User: A glutamine on a strand of the YkyB-like protein from Bacillota lies within reach of both CDR1 and CDR2 of a nanobody.

The target's sequence: MRYLKQNELDLASRYLFLSMAITVIRQDRKHMEQGKFKIKEPYMEMLGKMELEARKERRELRKQMDQMKLQVVESGRNDSFTSFLFLAHGYEEKRNYFNPAIRKKVENILFELMRRSQRSVQHDDQQPKVSNGNGPQE

The starting nanobody: QVQLVESGGGLVQAEGSLRLSCLVSGDISGFYIMGWYRQAPGKQREFVARIDDSDSPIYADSVRGRFTISKDNSKKTLYLQMGSLQPEDTAVYYCRLINRGDYWGQGTQVTVSS

A model of the two together, with the target as the first chain:
Amino acid sequence: MRYLKQNELDLASRYLFLSMAITVIRQDRKHMEQGKFKIKEPYMEMLGKMELEARKERRELRKQMDQMKLQVVESGRNDSFTSFLFLAHGYEEKRNYFNPAIRKKVENILFELMRRSQRSVQHDDQQPKVSNGNGPQE
Amino acid sequence: QVQLVESGGGLVQAEGSLRLSCLVSGDISGFYIMGWYRQAPGKQREFVARIDDSDSPIYADSVRGRFTISKDNSKKTLYLQMGSLQPEDTAVYYCRLINRGDYWGQGTQVTVSS
Repeated sequence: MRYLKQNELDLASRYLFLSMAITVIRQDRKHMEQGKFKIKEPYMEMLGKMELEARKERRELRKQMDQMKLQVVESGRNDSFTSFLFLAHGYEEKRNYFNPAIRKKVENILFELMRRSQRSVQHDDQQPKVSNGNGPQE
Repeated sequence: QVQLVESGGGLVQAEGSLRLSCLVSGDISGFYIMGWYRQAPGKQREFVARIDDSDSPIYADSVRGRFTISKDNSKKTLYLQMGSLQPEDTAVYYCRLINRGDYWGQGTQVTVSS
């Protein structure tokens, strides 16, 4: 068969969009560090937790892609579409994505990462409630 | 903007060796993949080898153990060292670069005689 199997496509697609989400988080962290916020530490902590979760998942996805000899790479871009080549062993598949749809996929991953980061909301809260602690993701 | 020029093809006897080179001109930014493909007369173009930014090579089963892909970033050159050549390796060999575009060289002929 000359086309990627559905599981190969799903795996490489997740890796691709998760990688974009990591880039977005890193850019946003840089912008927030340089921005004029009165109190930025809760937002910086949230983004840090999201990046950590994303990198953990990407590391696992990369292991699976390496076992399957899968790669994905940008092969073209214009104002409306971005093209990617999905490479598996000795065959390949080109896919064109509408740029706003890419943005939506990345946004959805960011929301998912926010929810996953909230699973560590069991903070030890023995200090008086007038002080801060590690903020939950919200 | 990006151009690829292959060299190093030629006629060689079976069990011989050749080294192909591919010079890249133009700017490369971000993640990329480079590779070698070949097309024998009357056949479809087929994958030979590819390598990414991390120098992690992937080979077609038919050439694994006989061919080695490598790159020299300072010279912007991709290489294919071909050993233990057989008549079935006879083809036009093409260099490819995928980096925010999909670029191909014009190819270099490799002919392996018995």

How do they meet?

Model: That glutamine is the target's Gln71, numbering sequentially along each chain rather than by an antibody scheme. The nanobody's Ile33 rests against it, while Arg50 and Asp52 hydrogen-bond to it. CDR3 runs along the target's Val73 to Ser75 and reaches Glu92. Every structure and effect here is computed, with outcomes judged by how a model rates the predicted interface, so nothing is measured.

User: What does R50L do in CDR2?

Model: It is predicted to be strongly deleterious. Arg50 hydrogen-bonds to the target's Gln71 and the backbone of Lys69 and His89, and lies against Leu87. Leucine's side chain cannot donate hydrogen bonds, which probably explains why no reliable pose emerges.

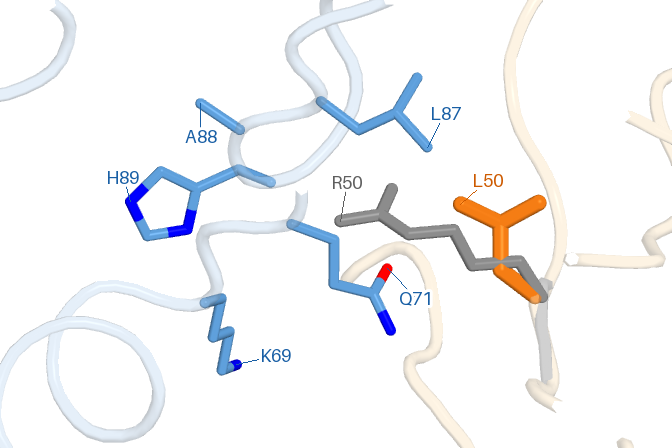
R50L overlaid near target Lys69, Gln71 and His89, with the old side chain gray, the new one orange and target residues blue. The close-ups each come from a single predicted structure, whose polar contacts are dashed; the text counts only contacts that most of the models share.

User: And D52N/P57I in CDR2, with R100G in CDR3?

Model: The modelled interaction gets stronger, and this becomes the working design. Gly100 gives up arginine's salt bridge to the target's Glu74 but escapes the like charge of Arg77, and pairs backbone to backbone with Glu74 and Gly76. Asn52 only grazes Gln71, and position 57 has no steady contact either way. Arg50 trades the His89 backbone for those of Leu87 and Ala88, and Ser56 gains a hydrogen bond to Asp66, while the nanobody's Phe47 and Gly101 lose contacts. No single substitution can take the credit.

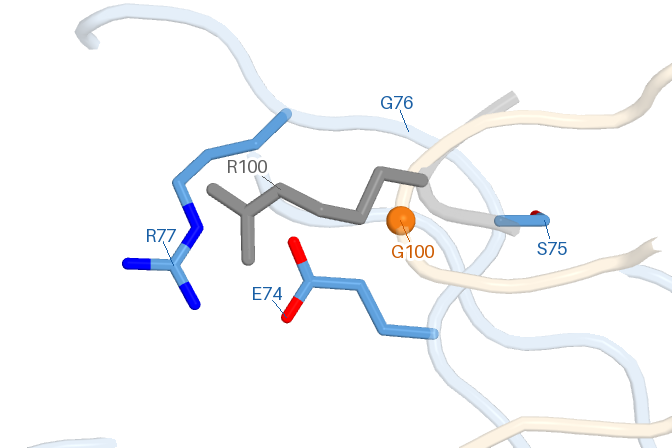
R100G beside target Glu74, Ser75, Gly76 and Arg77.

User: What about I33V/R50M/R96F, one in each CDR?

Model: The predicted effect is heavily deleterious, with no dependable pose. Valine shortens a side chain resting on the target's Gln71 and Val73. Methionine cannot reproduce Arg50's hydrogen bonds, nor phenylalanine Arg96's salt bridge to Glu92, so lost polar contacts are a plausible cause.

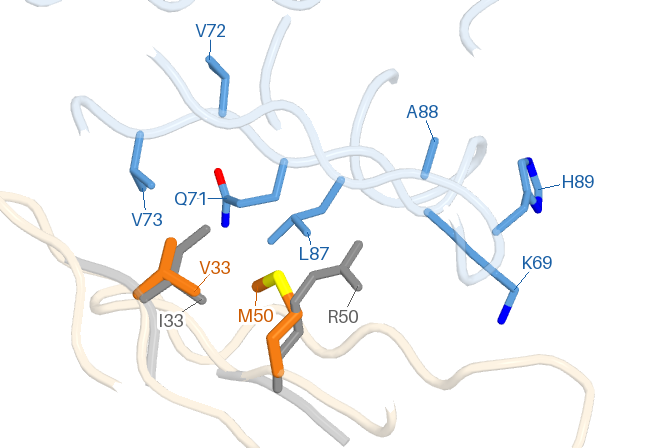
R50M and I33V near target Gln71, Val73 and Leu87.

User: How does I33Y/R96V/G100D fare?

Model: The modelled interaction gets much weaker, and the nanobody docks differently. Bulky Tyr33 only brushes the target, Val96 has no replacement for the Glu92 salt bridge, and Asp100 leaves Glu74 and Gly76 to pair with Arg59 and Arg62. New salt bridges need not mean a better interface.

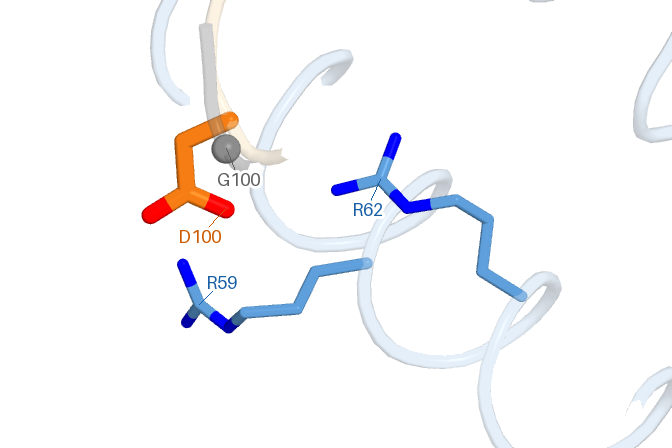
G100D with target Arg59 and Arg62, the two binders overlaid.

User: What does R50L do in the present working design?

Model: Again the prediction is strongly deleterious, and the placement is uncertain. Here Arg50 bonds to the target's Gln71 and the backbone of Lys69, Leu87 and Ala88. Its guanidinium group suits backbone carbonyl oxygens, whereas leucine offers only a nonpolar surface.

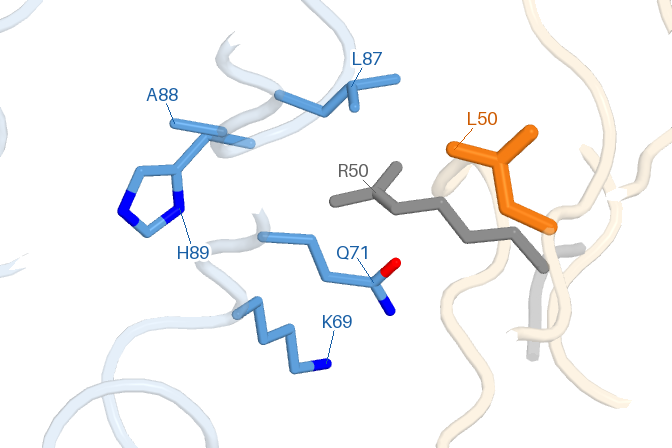
R50L near target Lys69, Gln71, Leu87 and Ala88.

User: And R50F/R96K/I98R?

Model: This trial makes the modelled interaction far weaker, and no trustworthy pose results. Phenylalanine removes Arg50's hydrogen-bond donors, though lysine keeps the charge that faces the target's Glu92. In CDR3, arginine puts a charge where Ile98 nestles against Val73, Ser75 and Leu85. Their separate effects cannot be untangled.

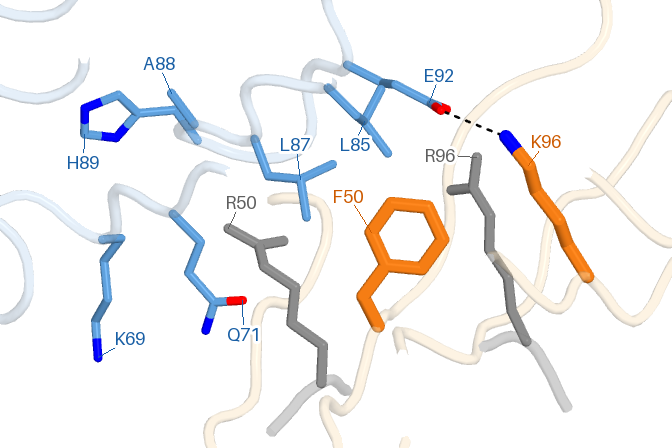
R50F and R96K near target Gln71, Leu87 and Glu92.

User: What happens with R50G/I98L/D102E?

Model: It is predicted to be severely deleterious, leaving no settled pose. Two substitutions are conservative: leucine keeps position 98 hydrophobic, and glutamate lengthens a CDR3 residue that scarcely reaches the target's Ser75. Glycine strips away Arg50's whole side chain, making it the likeliest cause.

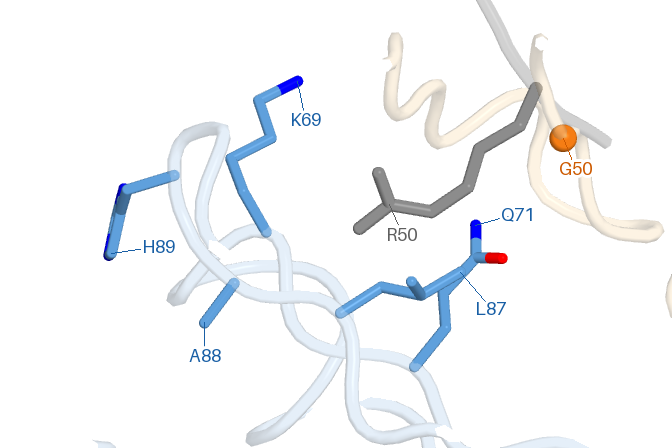
R50G near target Lys69, Gln71, Leu87 and Ala88.

User: How about Y32W/R96K/G100E?

Model: A much weaker interaction is modelled, in a different pose. Trp32 in CDR1 loses tyrosine's faint touch on the target's Val73, and Lys96 fails to hold Glu92 despite its charge. Glu100 abandons the backbone pairing for salt bridges with Arg55 and Arg59. As with aspartate, an acid here may draw the loop toward that basic patch.

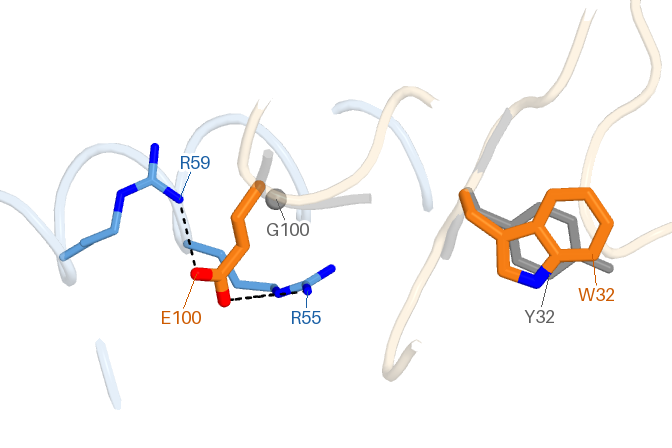
G100E and Y32W with target Arg55 and Arg59, the two binders overlaid.

User: What of F31L/R96F/I98Q?

Model: That combination is predicted to be strongly deleterious, with no credible pose. Leucine shrinks the CDR1 side chain lying on the target's Ser19, phenylalanine cannot pair with Glu92, and glutamine brings a polar amide to Val73 and Leu85. Arg50 is intact, so it evidently cannot hold the interface alone.

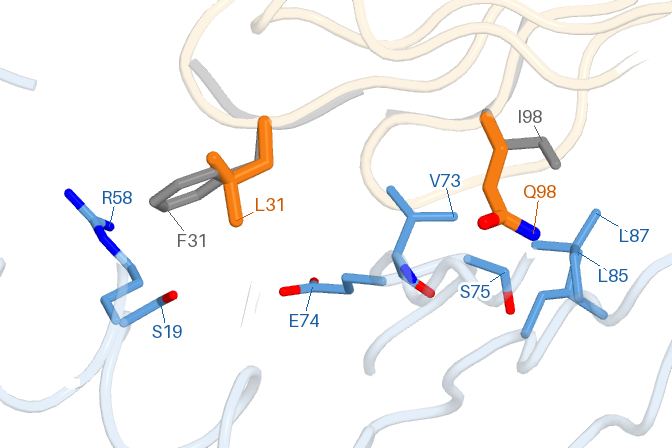
I98Q and F31L overlaid near target Ser19, Val73 and Leu85.

User: And I58N/Y59F in CDR2, with D102Y?

Model: The modelled interaction weakens sharply, and the pose is unresolved. Ile58 lies against the target's Lys69, whose hydrocarbon stem may suit asparagine less well. Tyr59 and Asp102 only skim His89 and Ser75, so the contacts leave the size of the loss largely unexplained.

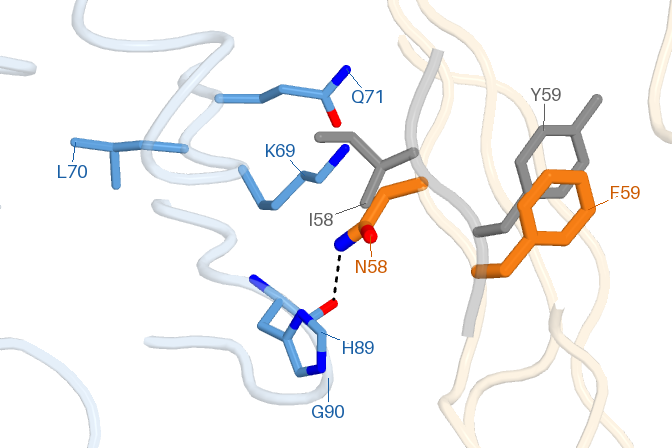
I58N and Y59F near target Lys69 and His89.

User: What does I58V do by itself?

Model: It is predicted to be beneficial and joins the working design. Valine rests on the target's Lys69 just as isoleucine does, staying branched and nonpolar with one carbon fewer. It may fit more comfortably, but the contacts show no clear reason.

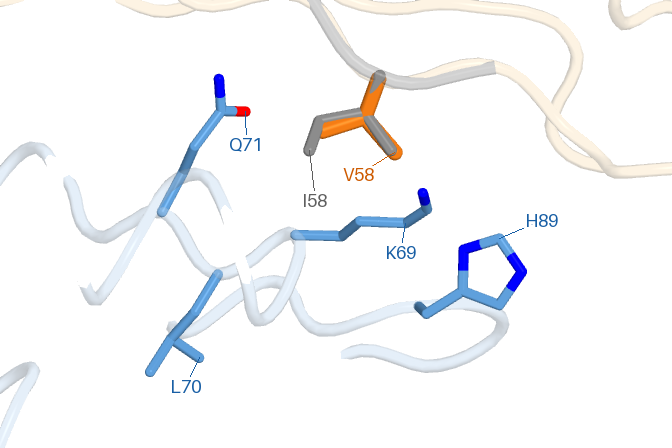
I58V beside target Lys69, Leu70, Gln71 and His89.

User: What comes of S54D/V58E/I98N?

Model: The interaction is modelled as far weaker, without a reliable pose. Ser54 in CDR2 hydrogen-bonds to the target's Arg62 and Val58 touches Lys69, so acids might seem complementary. However, glutamate at 58 and asparagine at 98 both replace nonpolar contacts, which may outweigh any attraction.

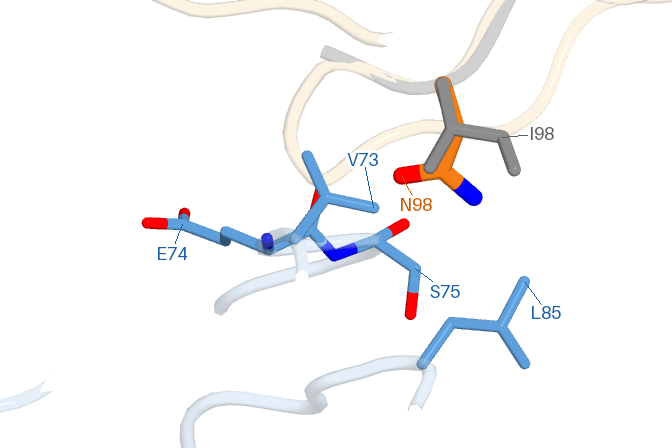
I98N overlaid near target Val73, Ser75 and Leu85.

User: And I33L/Y59S/R96E?

Model: The prediction is heavily deleterious. Leu33 shifts from the target's Gln71 toward Leu87 while keeping Val73, and Ser59 loses the light touch on His89. Glu96 reverses the charge facing Glu92, ending the salt bridge. Arg50 also loses its bonds to the target backbone, and new contacts by the nanobody's Phe31 and Ser54 do not compensate.

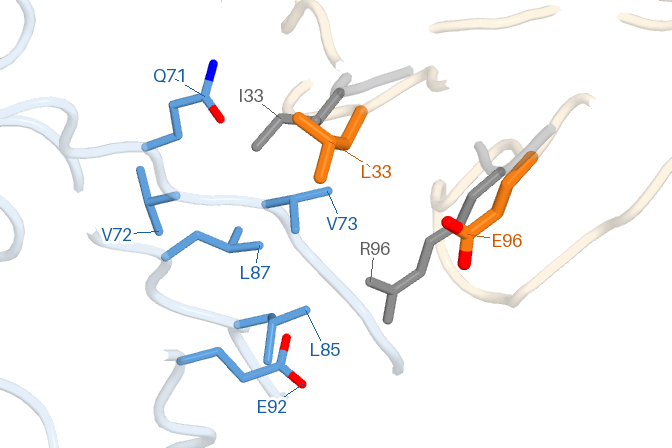
I33L and R96E near target Val73, Leu87 and Glu92.

User: What about S54R alone?

Model: It is predicted to be neutral, so the working design keeps serine. Arginine gives up the hydrogen bond to the target's Arg62 and brings a like charge close, yet still lies against it. That hydrogen bond therefore seems dispensable.

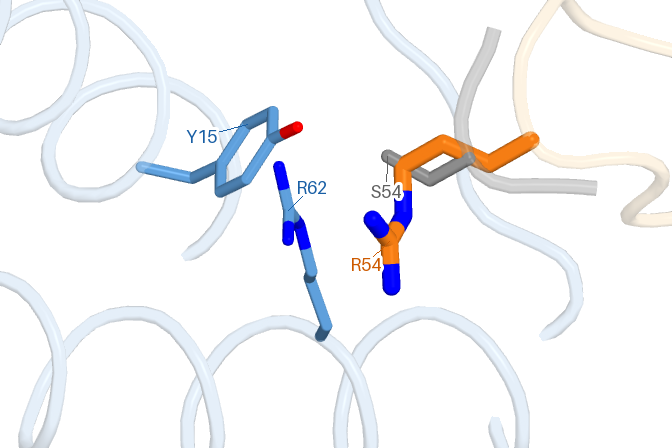
S54R beside target Tyr15 and Arg62.

User: And R50G alone?

Model: The modelled interaction gets much weaker, with no convincing pose. Glycine has no side chain to reach the target's Gln71, Leu87 or the neighboring backbone. Since both glycine and leucine lose heavily alone, the site appears to need arginine's reach and hydrogen-bond donors.

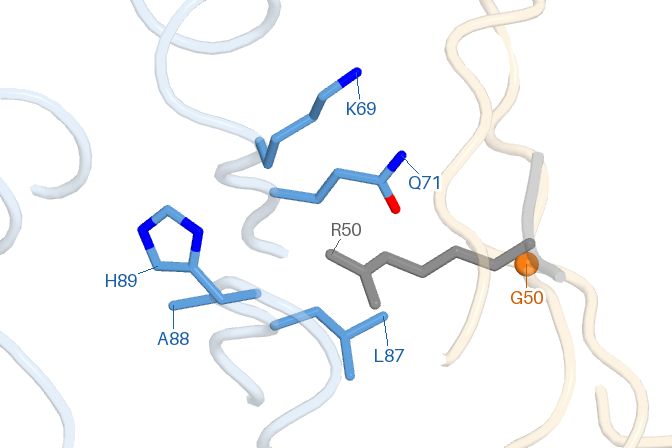
R50G near target Lys69, Gln71, Leu87 and Ala88.

User: How does F31L/I33L/D102S turn out?

Model: It is predicted to be deleterious by a wide margin. Leu31 only grazes the target's Ser19 and Val73, where phenylalanine sits firmly on Ser19. Leu33 keeps Gln71 and Val73 and adds Leu87, Ser102 stays marginal, and the nanobody's Tyr37 gains a hydrogen bond to Glu92. Looser packing at 31 may contribute, but the contacts do not explain so large a drop.

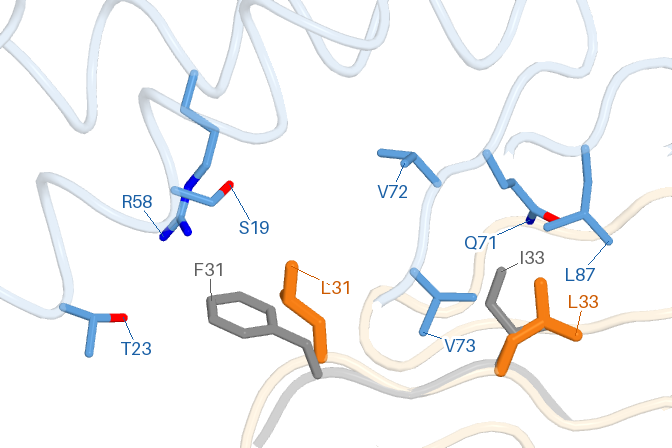
I33L and F31L near target Ser19, Gln71, Val73 and Leu87.

User: What about F31M/I33V/N99S?

Model: The modelled interaction strengthens, and all three pass into the working design. Met31 moves from the target's Ser19 to Tyr15, Leu16 and Val72, a hydrophobic patch that plausibly suits a flexible, nonpolar chain. Val33 keeps Val73 and exchanges Gln71 for Leu87. Ser99 in CDR3 brushes Glu74 as asparagine does. The gain belongs to the set, though it suggests I33V was not the main problem in I33V/R50M/R96F.

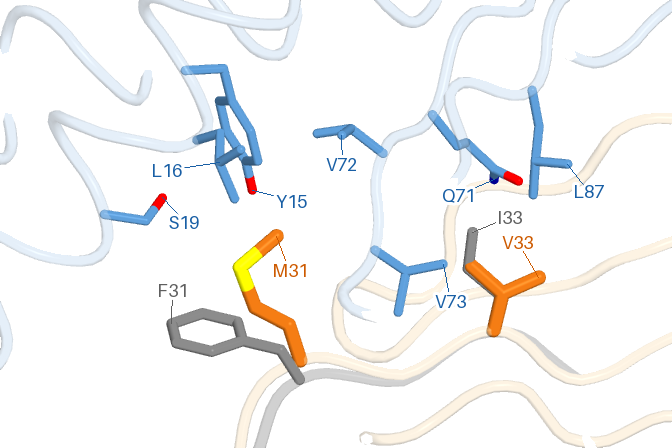
F31M and I33V among target Tyr15, Leu16, Val72, Val73 and Leu87.

User: And R50L/N52Y/I98N?

Model: A strongly deleterious effect is predicted. Leu50 loses arginine's hydrogen bonds and hardly reaches the target's Leu87, while Asn98 keeps Val73 but loses Ser75 and Leu85. Tyr52 extends beyond Gln71 to lie along Lys69 and Leu70 and bond to the Lys69 backbone. Neither this nor other new contacts offsets the losses, which include Ser56's bonds to Asp66 and Gln71.

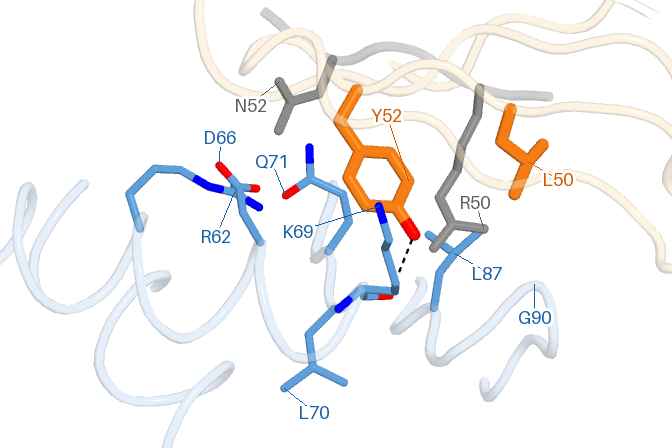
R50L and N52Y near target Lys69, Leu70, Gln71 and Leu87.

User: Which design comes out best, and what does this target want?

Model: The best carries F31M/I33V/D52N/P57I/I58V/N99S/R100G. Its interface is confidently modelled and predicted to be far stronger than the start's.

Its sequence: QVQLVESGGGLVQAEGSLRLSCLVSGDISGMYVMGWYRQAPGKQREFVARINDSDSIVYADSVRGRFTISKDNSKKTLYLQMGSLQPEDTAVYYCRLISGGDYWGQGTQVTVSS

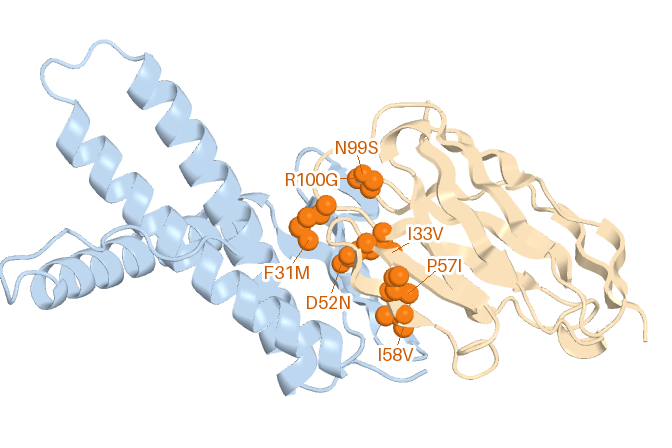
The final complex, with the target pale blue, the nanobody pale orange and side chains that differ from the start as orange spheres.

The predictions favor, most clearly, arginine at nanobody position 50, bonding to the target's Gln71 and the backbone of Lys69, Leu87 and Ala88. They also favor Arg96 opposite Glu92 and Ile98 against Val73, Ser75 and Leu85, although those two are only ever replaced alongside other residues.

Around that core, the preference is for nonpolar side chains: flexible Met31 on the target's Tyr15, Leu16 and Val72, compact Val33 on Val73 and Leu87, and Val58 on Lys69. Gly100 pairs with the Glu74 backbone. At the rim, the nanobody's Asn52 meets Gln71, Ser56 bonds to Asp66 and Gln71, and framework Asp61 bonds to His89, while position 54 tolerates serine or arginine.

Above all, the predictions argue against removing Arg50. With less certainty, they disfavor replacing Arg96, even with lysine, putting polar residues at 58 or 98, leucine at 31 or 33, and acids at 100, which accompany a shift to another pose.